# Editing an antibody against an acyl carrier protein

The target is an acyl carrier protein from Candidatus Staskawiczbacteria, a member of a family that carries growing fatty acid chains between enzymes. The site is mostly helical and strongly acidic, with exposed hydrophobic side chains among the charges.

Target sequence: MAADSIQERVIAKICEYFGKEREEVTPETRFREDVLADSLDTVEIIMELEEEFGINLSDDVVEKIRTVGQAAEQVAIAVAIASKKTE

The binder is an antibody Fv, with a heavy and a light variable domain.

Starting design: VH: QVQLQQSGPGLVKPSQTLSLTCGISGDSISRQFLLWNWLRQSPSRGLEWLGRTNRIYGFENDYAVSMKSRITINPDTSRNQFSLQLNSVTPEDTAVYYCARDLYNRGGTRRRIFDVWGRGTLVTVSS VL: QSVLTQPPSASGTPGQRVTISCSGSSSISDRGGVNWYQQVPGKPPKLLIYYDDERPSGVSDRFSGSKSGTSASLAISGLQSEDEADYYCEAYDRSLAAEVFGGGTKLTVL

Predicted structure:
Amino acid sequence: MAADSIQERVIAKICEYFGKEREEVTPETRFREDVLADSLDTVEIIMELEEEFGINLSDDVVEKIRTVGQAAEQVAIAVAIASKKTE
Amino acid sequence: QVQLQQSGPGLVKPSQTLSLTCGISGDSISRQFLLWNWLRQSPSRGLEWLGRTNRIYGFENDYAVSMKSRITINPDTSRNQFSLQLNSVTPEDTAVYYCARDLYNRGGTRRRIFDVWGRGTLVTVSS
Amino acid sequence: QSVLTQPPSASGTPGQRVTISCSGSSSISDRGGVNWYQQVPGKPPKLLIYYDDERPSGVSDRFSGSKSGTSASLAISGLQSEDEADYYCEAYDRSLAAEVFGGGTKLTVL
């Protein structure tokens, strides 16, 4: 349940950043090929997500992200880790 | 003291390939979050960004949509330089070509700043 | 096609304050802001203002920038003959996935 909620929040943030309607973005959407993001847009949206969720994503993790769903998956993992540390 | 030294021929025949090289001193093409760009300037089109190569997550290239069918930008880490190849040129490609460094501050707001420029190379496309 | 629109010319006398406008479409990204470049004839552009209103080290505080919506402005106070140059605004266009420049403004100091 938390992962699905995180995915929708990630999609919403991506739609806001790129000026897209929700219907234009799915977890399979590719940043470079489908949104025409350049390499800097990907870094920028990841930094927005880090701020939104209060997390840090390592450069190695960010390097692997190509789709919206992959971004959401990594955010969900990082949120889960951060929740355990505050317990 | 970052400096960019451009080299390459100033005259190219139509239908041939324009090739330029930009050497870097005082910095490294491999340094993360630096972007290495090619631009051009002509009286009819003004300043145009053509594309870049950058080391953010390995070497990646971004090209202007209008150019991407004809353009290649290649980093050369062993010589600390990067190149421009523009295929199938026409007289409309006559311009002063610039290489430029672009700074990206990952810890802050994304910045697209051409802060260091080469001196420019006039390339004339003519028979 | 000028995604960023600048007046083709501007003028002033020494000591005056002049402004140069730069208007963009809604697709101009707020994330990089608007940058300004000064170009003296025969030389490459030089960064003058970045991220709407920041000055690099070594640029006089006579130069200032501002932005409102998709419109930006460069102001030069205390105009000097050395300010005679071409001025370009630049921004990132999200719809083009590209850096775009204004057409330039030729500033004449009378």
């Amino acid at each position: 349940m938390a992962a699905d909620s995180i995915q929708e929040r990630v999609i919403a943030k991506i739609c806001e950043y790129f000026g897209k309607e929700r219907e234009e973005v799915t977890p399979e959407t590719r940043f470079r090929e489908d949104v025409l993001a350049d390499s800097l847009d990907t870094v920028e949206i990841i930094m927005e997500l880090e701020e939104e969720f209060g997390i840090n994503l390592s450069d190695d993790v960010v390097e692997k992200i190509r789709t919206v769903g992959q971004a959401a998956e990594q955010v969900a993992i990082a949120v889960a880790i951060a929740s355990k540390k505050t317990e | 003291q970052v400096q960019l030294q451009q080299s390459g021929p100033g005259l190219v025949k139509p239908s041939q390939t324009l090739s330029l090289t930009c050497g870097i001193s005082g910095d490294s093409i491999s340094r993360q979050f630096l972007l290495w760009n090619w631009l051009r300037q002509s009286p009819s089109r003004g300043l145009e960004w053509l594309g870049r190569t950058n080391r953010i997550y390995g070497f990646e290239n971004d090209y202007a949509v209008s150019m991407k069918s004809r353009i290649t930008i290649n980093p050369d880490t062993s010589r600390n330089q990067f190149s421009l190849q523009l295929n199938s040129v026409t007289p409309e490609d006559t311009a002063v070509y610039y290489c430029a460094r672009d700074l990206y501050n990952r810890g802050g707001t994304r910045r697209r700043i051409f802060d260091v420029w080469g001196r420019g190379t006039l390339v004339t496309v003519s028979s | 096609q000028s995604v960023l629109t600048q007046p083709p010319s501007a003028s002033g006398t020494p000591g005056q304050r002049v402004t140069i406008s730069c208007s963009g479409s809604s697709s101009i990204s707020d994330r990089g802001g608007v940058n300004w470049y000064q170009q003296v004839p025969g030389k490459p552009p030089k960064l003058l203002i970045y991220y709407d209103d920041e000055r690099p080290s070594g640029v006089s505080d006579r130069f200032s920038g501002s932005k409102s919506g998709t419109s930006a402005s460069l102001a030069i106070s205390g105009l000097q003959s050395e300010d005679e140059a071409d001025y370009y605004c630049e921004a990132y266009d999200r719809s083009l996935a590209a850096e775009v420049f204004g057409g330039g403004t030729k500033l004449t100091v009378l």

The structures and binding effects described here may be plausible, but all are computed and none is measured. Binder residues carry H: or L: for their chain, and target residues have no prefix. Numbering runs sequentially along each chain rather than following an antibody scheme. Each trial edits the best design so far, called the parent.

## H:G58D/H:N61I

The sequence containing H:G58D/H:N61I is predicted to bind about as tightly as the parent. Both positions lie in CDR-H2. Aspartate 58 only brushes E63, as glycine did, and isoleucine 61 loses the asparagine's backbone hydrogen bond to R32. Meanwhile, L:R31 trades its salt bridge with E48 for bridges with D38 and D41, which may compensate. The starting design remains the parent.

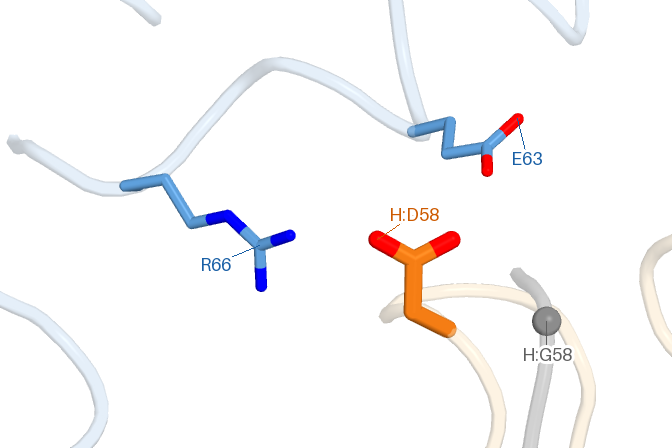
H:G58D near target E63 and R66, with the old side chain in gray, the new one in orange and target residues in blue. The close-ups each come from a single predicted structure, whose polar contacts are dashed; the text follows the consensus of the predictions, so the two can differ.

## H:L35Y/L:R94Y

For H:L35Y/L:R94Y, the model expects binding to fall. In the parent, H:L35 of CDR-H1 rests against L40, while L:R94 of CDR-L3 grazes Y17. The edits add bulk beside L40 and remove a positive charge facing an acidic protein. The variant cannot be placed reliably, so the cause stays open, and both edits are dropped.

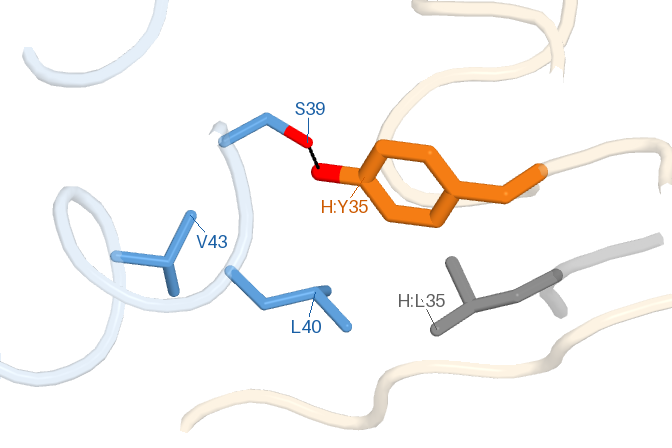
H:L35Y with target S39, L40 and V43.

## H:Y57W/L:R31G

With H:Y57W/L:R31G, predicted affinity is diminished versus the parent. H:Y57 in CDR-H2 lies against V43, V62 and E63, and L:R31 in CDR-L1 contacts Y17 and pairs with E48. Tryptophan needs more room, while glycine has no side chain to supply either contact. Either could matter, but no dependable pose emerges. Neither edit is kept.

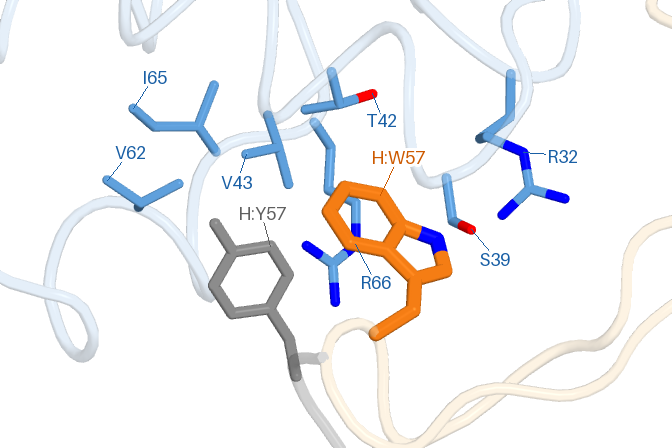
H:Y57W laid onto the parent's pose, near target R32, V43, V62 and R66.

## H:R52I/H:T109K

The H:R52I/H:T109K sequence is predicted to bind more loosely. H:R52 in CDR-H2 forms a salt bridge with D38 and leans on L40, whereas H:T109 in CDR-H3 has no lasting contact. Isoleucine cannot pair with aspartate, and a lysine elsewhere may be no substitute, though the pose is too uncertain to tell. The parent stays.

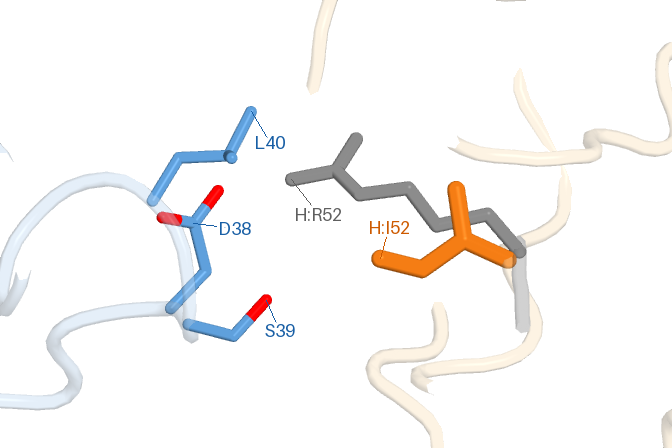
H:R52I laid onto the parent's pose, beside target D38, S39 and L40.

## H:R52H/H:Y104H/L:A97N

For H:R52H/H:Y104H/L:A97N, binding is expected to drop. Histidine is shorter than arginine and mostly neutral, so it is a poor stand-in for the bridge from H:R52 to D38. It is also more polar than H:Y104, the CDR-H3 ring covering L40 and V43. L:A97 in CDR-L3 only skims L36. Without a trustworthy pose these are chemical guesses, and the edits are discarded.

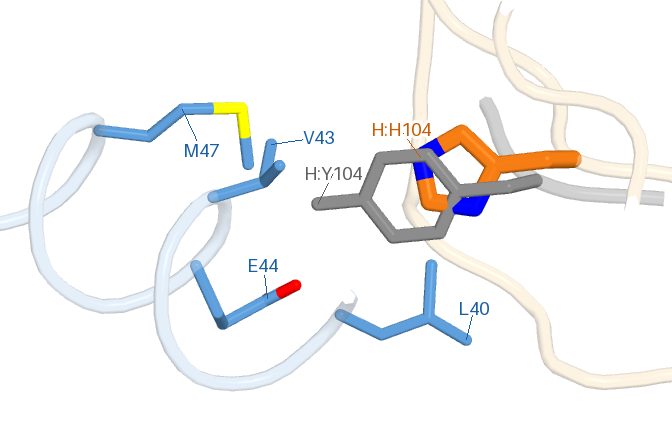
H:Y104H laid onto the parent's pose, with target L40, V43, E44 and M47.

## H:F33Y/H:Y104H

Computed affinity declines with H:F33Y/H:Y104H. H:F33 in CDR-H1 has only a glancing contact with D59, and tyrosine adds a hydroxyl to it. The variant again has no reliable pose. Histidine 104 is shared with the previous trial, which suggests, without proving, that L40 and V43 prefer a more hydrophobic ring. The parent is unchanged.

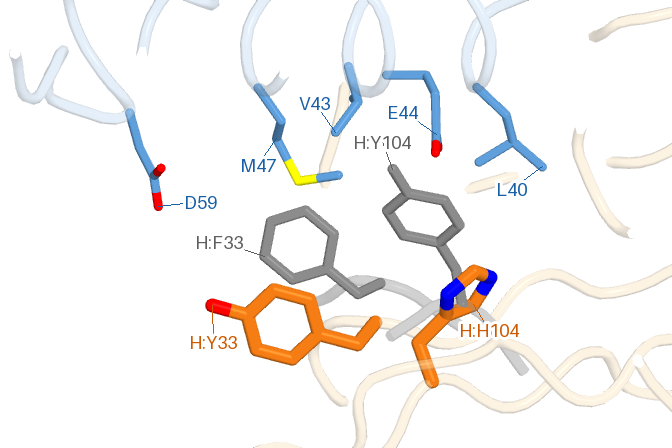
H:Y104H and H:F33Y laid onto the parent's pose, near target L40, V43, M47 and D59.

## H:I56L/L:R31Y

The sequence containing H:I56L/L:R31Y binds with roughly unchanged tightness in the prediction. Leucine 56 in CDR-H2 sits against V43, just as isoleucine did. Tyrosine 31 gives up the E48 salt bridge and only grazes E16 and Y17, while L:R94 gains a hydrogen bond to the Y17 backbone. The E48 bridge thus seems dispensable here. The edits are not carried forward.

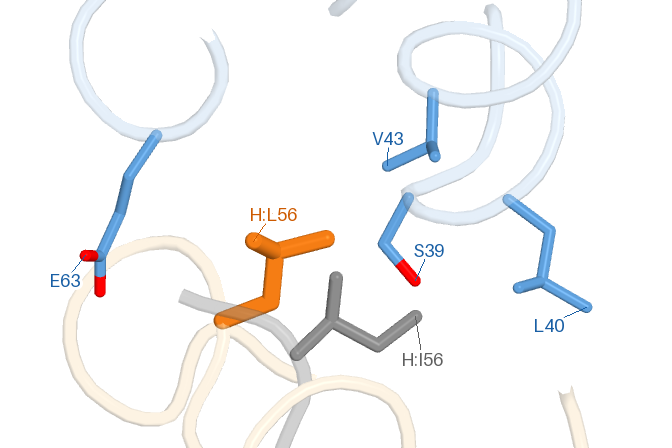
H:I56L with target S39, L40, V43 and E63.

## L:Y92R/L:A97K

For L:Y92R/L:A97K, the model expects binding to rise. Both positions are in CDR-L3. Tyrosine 92 hydrogen-bonded to D38 and D41; arginine forms salt bridges with them and also lies against L40. Lysine 97 reaches farther than alanine, pairing with D41 and hydrogen-bonding to the L36 backbone. H:R111 also replaces H:R112 against L40.

Positive charge placed directly on these aspartates probably explains the gain, although the credit cannot be divided between the edits. This variant becomes the parent.

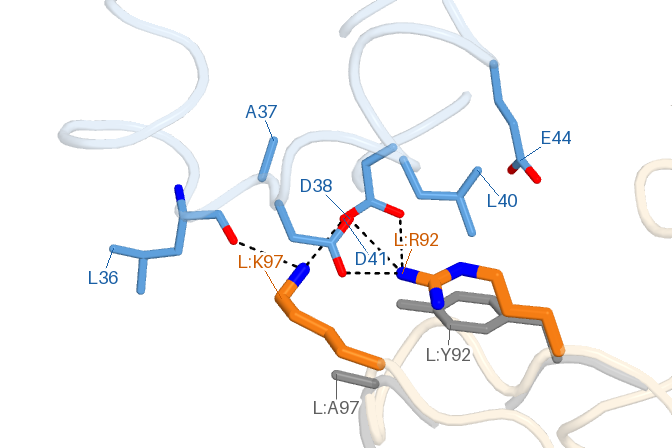
L:Y92R and L:A97K near target L36, D38, L40 and D41, with the old binder laid onto the new pose.

## H:Y104H/H:R111L/L:R92Y

With H:Y104H/H:R111L/L:R92Y, predicted affinity falls far below the parent's. In that parent, H:Y104 covers L40, V43, E44 and M47, H:R111 of CDR-H3 touches L40 and pairs with E44, and L:R92 pairs with D38 and D41. Losing these charges while making the ring more polar plausibly undermines both kinds of contact, but the variant has no credible pose to inspect. It is set aside.

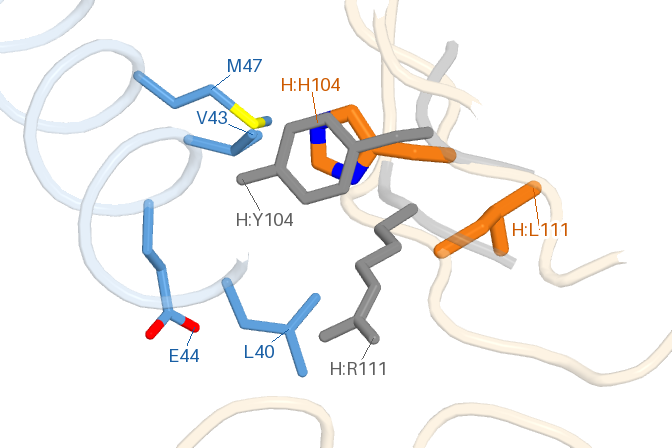
H:Y104H and H:R111L with target L40, V43, E44 and M47.

## H:E60M/L:R92K

The H:E60M/L:R92K sequence is predicted to bind about as well as the parent. Lysine 92 preserves the arginine's contacts with D38, D41 and L40, suggesting that either positive side chain can serve. In CDR-H2, methionine 60 exchanges glutamate's salt bridge to R32 and hydrogen bond to S39 for packing against R32, D38 and S39. H:Y57 gains a backbone hydrogen bond to E63. The parent stays.

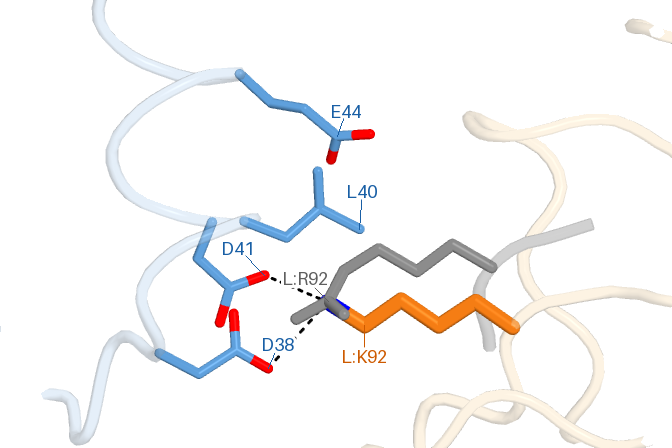
L:R92K beside target D38, L40, D41 and E44.

## H:F33L/H:L35Y/H:N54I

For H:F33L/H:L35Y/H:N54I, binding is expected to hold. Leucine 33 keeps the D59 contact but touches V62 instead of V43. Tyrosine 35 retains L40 and hydrogen-bonds to the S39 backbone, so it can fit in this setting. Isoleucine 54 in CDR-H2 closes in on S39. Lost packing from H:I56 to V43 and H:R111 to L40 may offset the new contacts, and the edits are not kept.

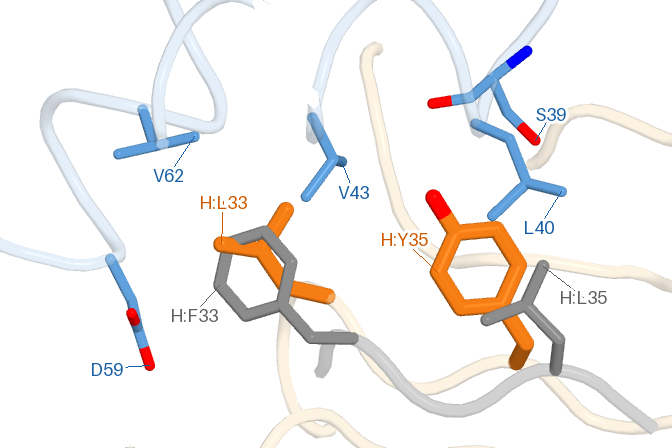
H:F33L and H:L35Y near target S39, L40, V43, D59 and V62.

## H:I56L/H:E60M/H:Y104F

With H:I56L/H:E60M/H:Y104F, predicted affinity improves greatly over the parent. Position 56 shifts from S39 and V43 to T42 and V62. Methionine 60 again settles against R32, D38 and S39, and H:Y57 again gains its backbone bond to E63. Phenylalanine 104 covers the same L40, V43, E44 and M47 patch as tyrosine.

Removing a hydroxyl from a largely hydrophobic contact, and a negative charge from near D38, may make these surfaces easier to bury. The leucine and methionine each appeared in an earlier neutral trial, but with other partners, so phenylalanine cannot take sole credit. All three edits enter the new parent.

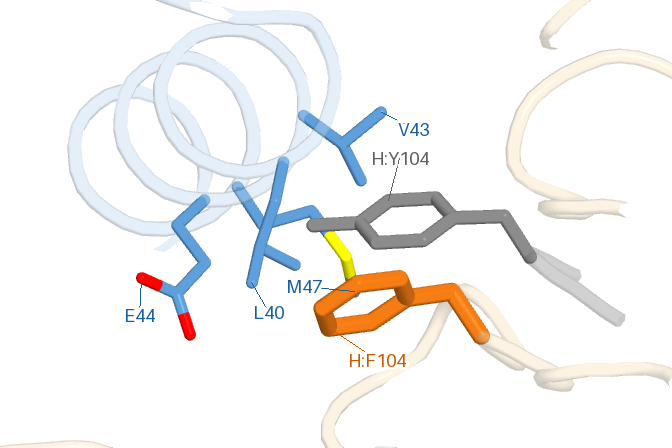
H:Y104F with target L40, V43, E44 and M47.

## H:Y57G/H:M60R/H:G108R

The sequence containing H:Y57G/H:M60R/H:G108R is predicted to bind much more loosely. H:Y57 had packed against E63 and R66, with hydrogen bonds to E63 and the I65 backbone; glycine merely brushes E63. Arginine 60 brings a like charge close to R32, and arginine 108 in CDR-H3 finds no steady partner. Even on an acidic target, positive charge seems to need the right neighbor. The variant is dropped.

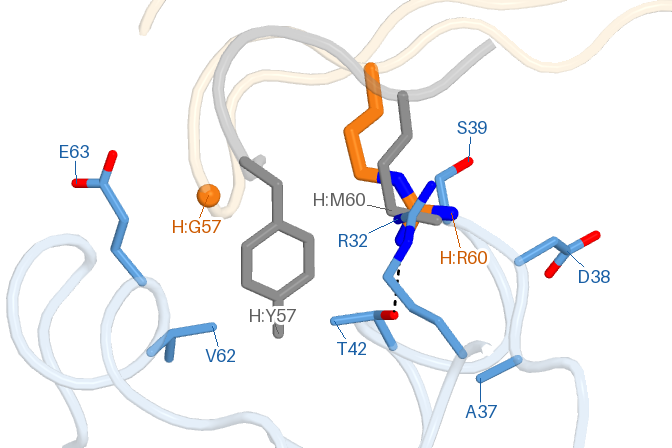
H:M60R and H:Y57G near target R32, D38, S39, V62 and E63.

## H:L56V/L:R92Y/L:E99V

For H:L56V/L:R92Y/L:E99V, the model expects binding to fall sharply. The shorter valine 56 keeps T42 but loses V62. Tyrosine 92 retains L40 and hydrogen-bonds to D38, but the salt bridges to D38 and D41 disappear. Position 99 in CDR-L3 loses only a faint touch on L40. The first two edits look like the likelier causes, and the parent stays.

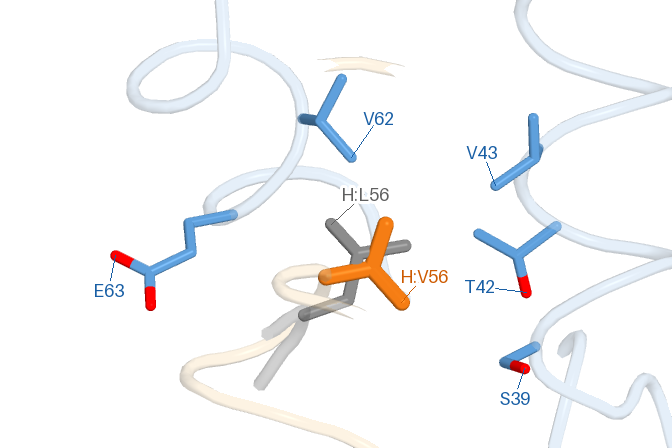
H:L56V with target T42, V43, V62 and E63.

## H:Y57G/H:T109A

Computed affinity is greatly diminished with H:Y57G/H:T109A. Glycine 57 again forfeits the tyrosine's packing and hydrogen bonds, leaving it just within reach of E63 and R66. H:F104 also loses E44. Since H:T109 had only grazed M47, the missing ring, perhaps along with a more flexible loop, is the likelier explanation. Neither edit is kept.

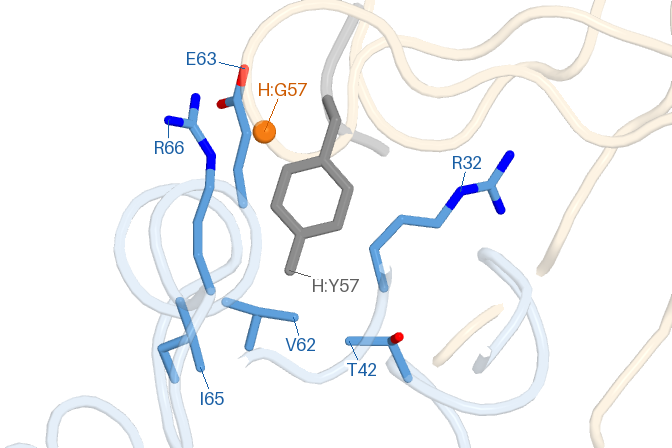
H:Y57G near target V62, E63, I65 and R66.

## H:Q32R/H:T109A

The H:Q32R/H:T109A sequence is predicted to bind with about the same tightness. In CDR-H1, glutamine 32 rested against D59; arginine pairs with E50 and D59 and hydrogen-bonds to the L57 backbone. The contacts do not explain why this brings no gain. Alanine 109 again makes no stable contact, and its apparent tolerance here points further toward H:Y57G in the previous trial. The parent is unchanged.

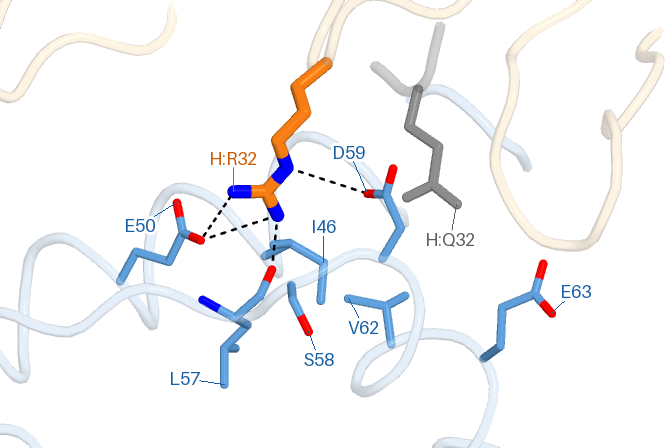
H:Q32R near target E50, L57 and D59.

## H:L35A/H:L56A/H:R111L

For H:L35A/H:L56A/H:R111L, binding is expected to drop steeply. H:L35 had packed against S39 and L40, H:L56 against T42 and V62, and H:R111 against L40. None of the replacements holds a steady contact, and H:Y57 loses its hydrogen bonds to E63 and I65. The alanines are probably too short to fill the space, though the charge lost at 111 may also matter. The edits are discarded.

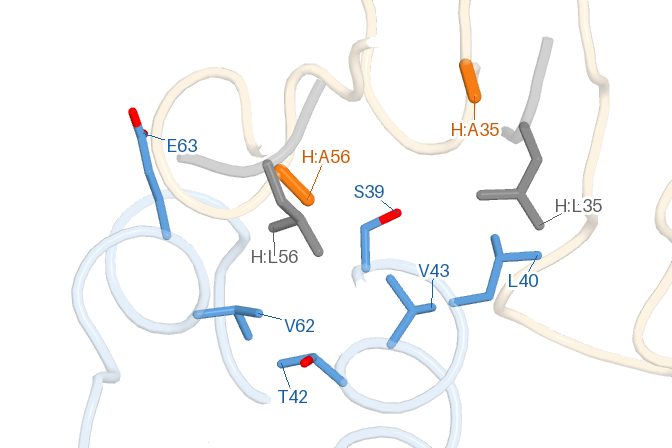
H:L56A and H:L35A with target S39, L40, T42 and V62.

## The final design

The best design carries H:I56L/H:E60M/H:Y104F and L:Y92R/L:A97K. It is predicted to bind far better than the start, and its modelled interface is moderately confident.

Final design: VH: QVQLQQSGPGLVKPSQTLSLTCGISGDSISRQFLLWNWLRQSPSRGLEWLGRTNRLYGFMNDYAVSMKSRITINPDTSRNQFSLQLNSVTPEDTAVYYCARDLFNRGGTRRRIFDVWGRGTLVTVSS VL: QSVLTQPPSASGTPGQRVTISCSGSSSISDRGGVNWYQQVPGKPPKLLIYYDDERPSGVSDRFSGSKSGTSASLAISGLQSEDEADYYCEARDRSLKAEVFGGGTKLTVL

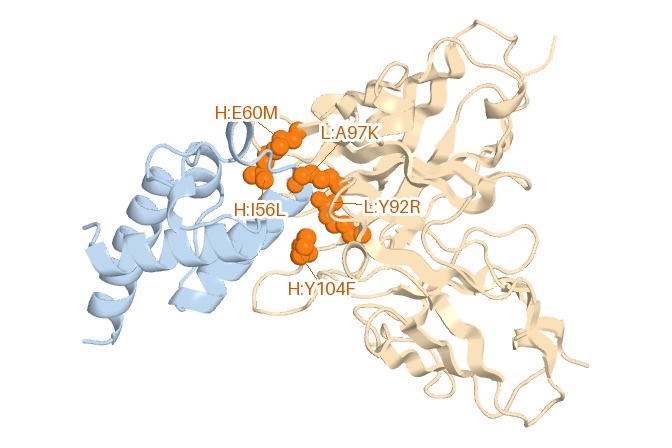
The whole final complex, with the target in pale blue, the binder in pale orange and side chains that differ from the start as orange spheres.

## What this target wants from a binder

The predictions favor positive charge aimed at D38 and D41, supplied by arginine or lysine at L:92 and lysine at L:97. Next to it, they favor hydrophobic cover: H:F104 over L40, V43 and M47, with H:L35 and H:R111 also against L40. In CDR-H2, the preferred combination is H:L56 reaching T42 and V62, H:Y57 against E63 and R66, and uncharged H:M60 along R32, D38 and S39.

Every trial combines edits, so the warnings are inferences too. The predictions disfavor variants that put histidine at H:104, glycine at H:57 or small side chains at H:35 and H:56, and those that remove the charge at H:52, H:111 or L:92. Arginine facing the target's R32 also looks unfavorable. Extra salt bridges toward E50 and D59 bring no evident benefit, so the computed preference is for charge at the D38 and D41 pair, with close hydrophobic packing beside it.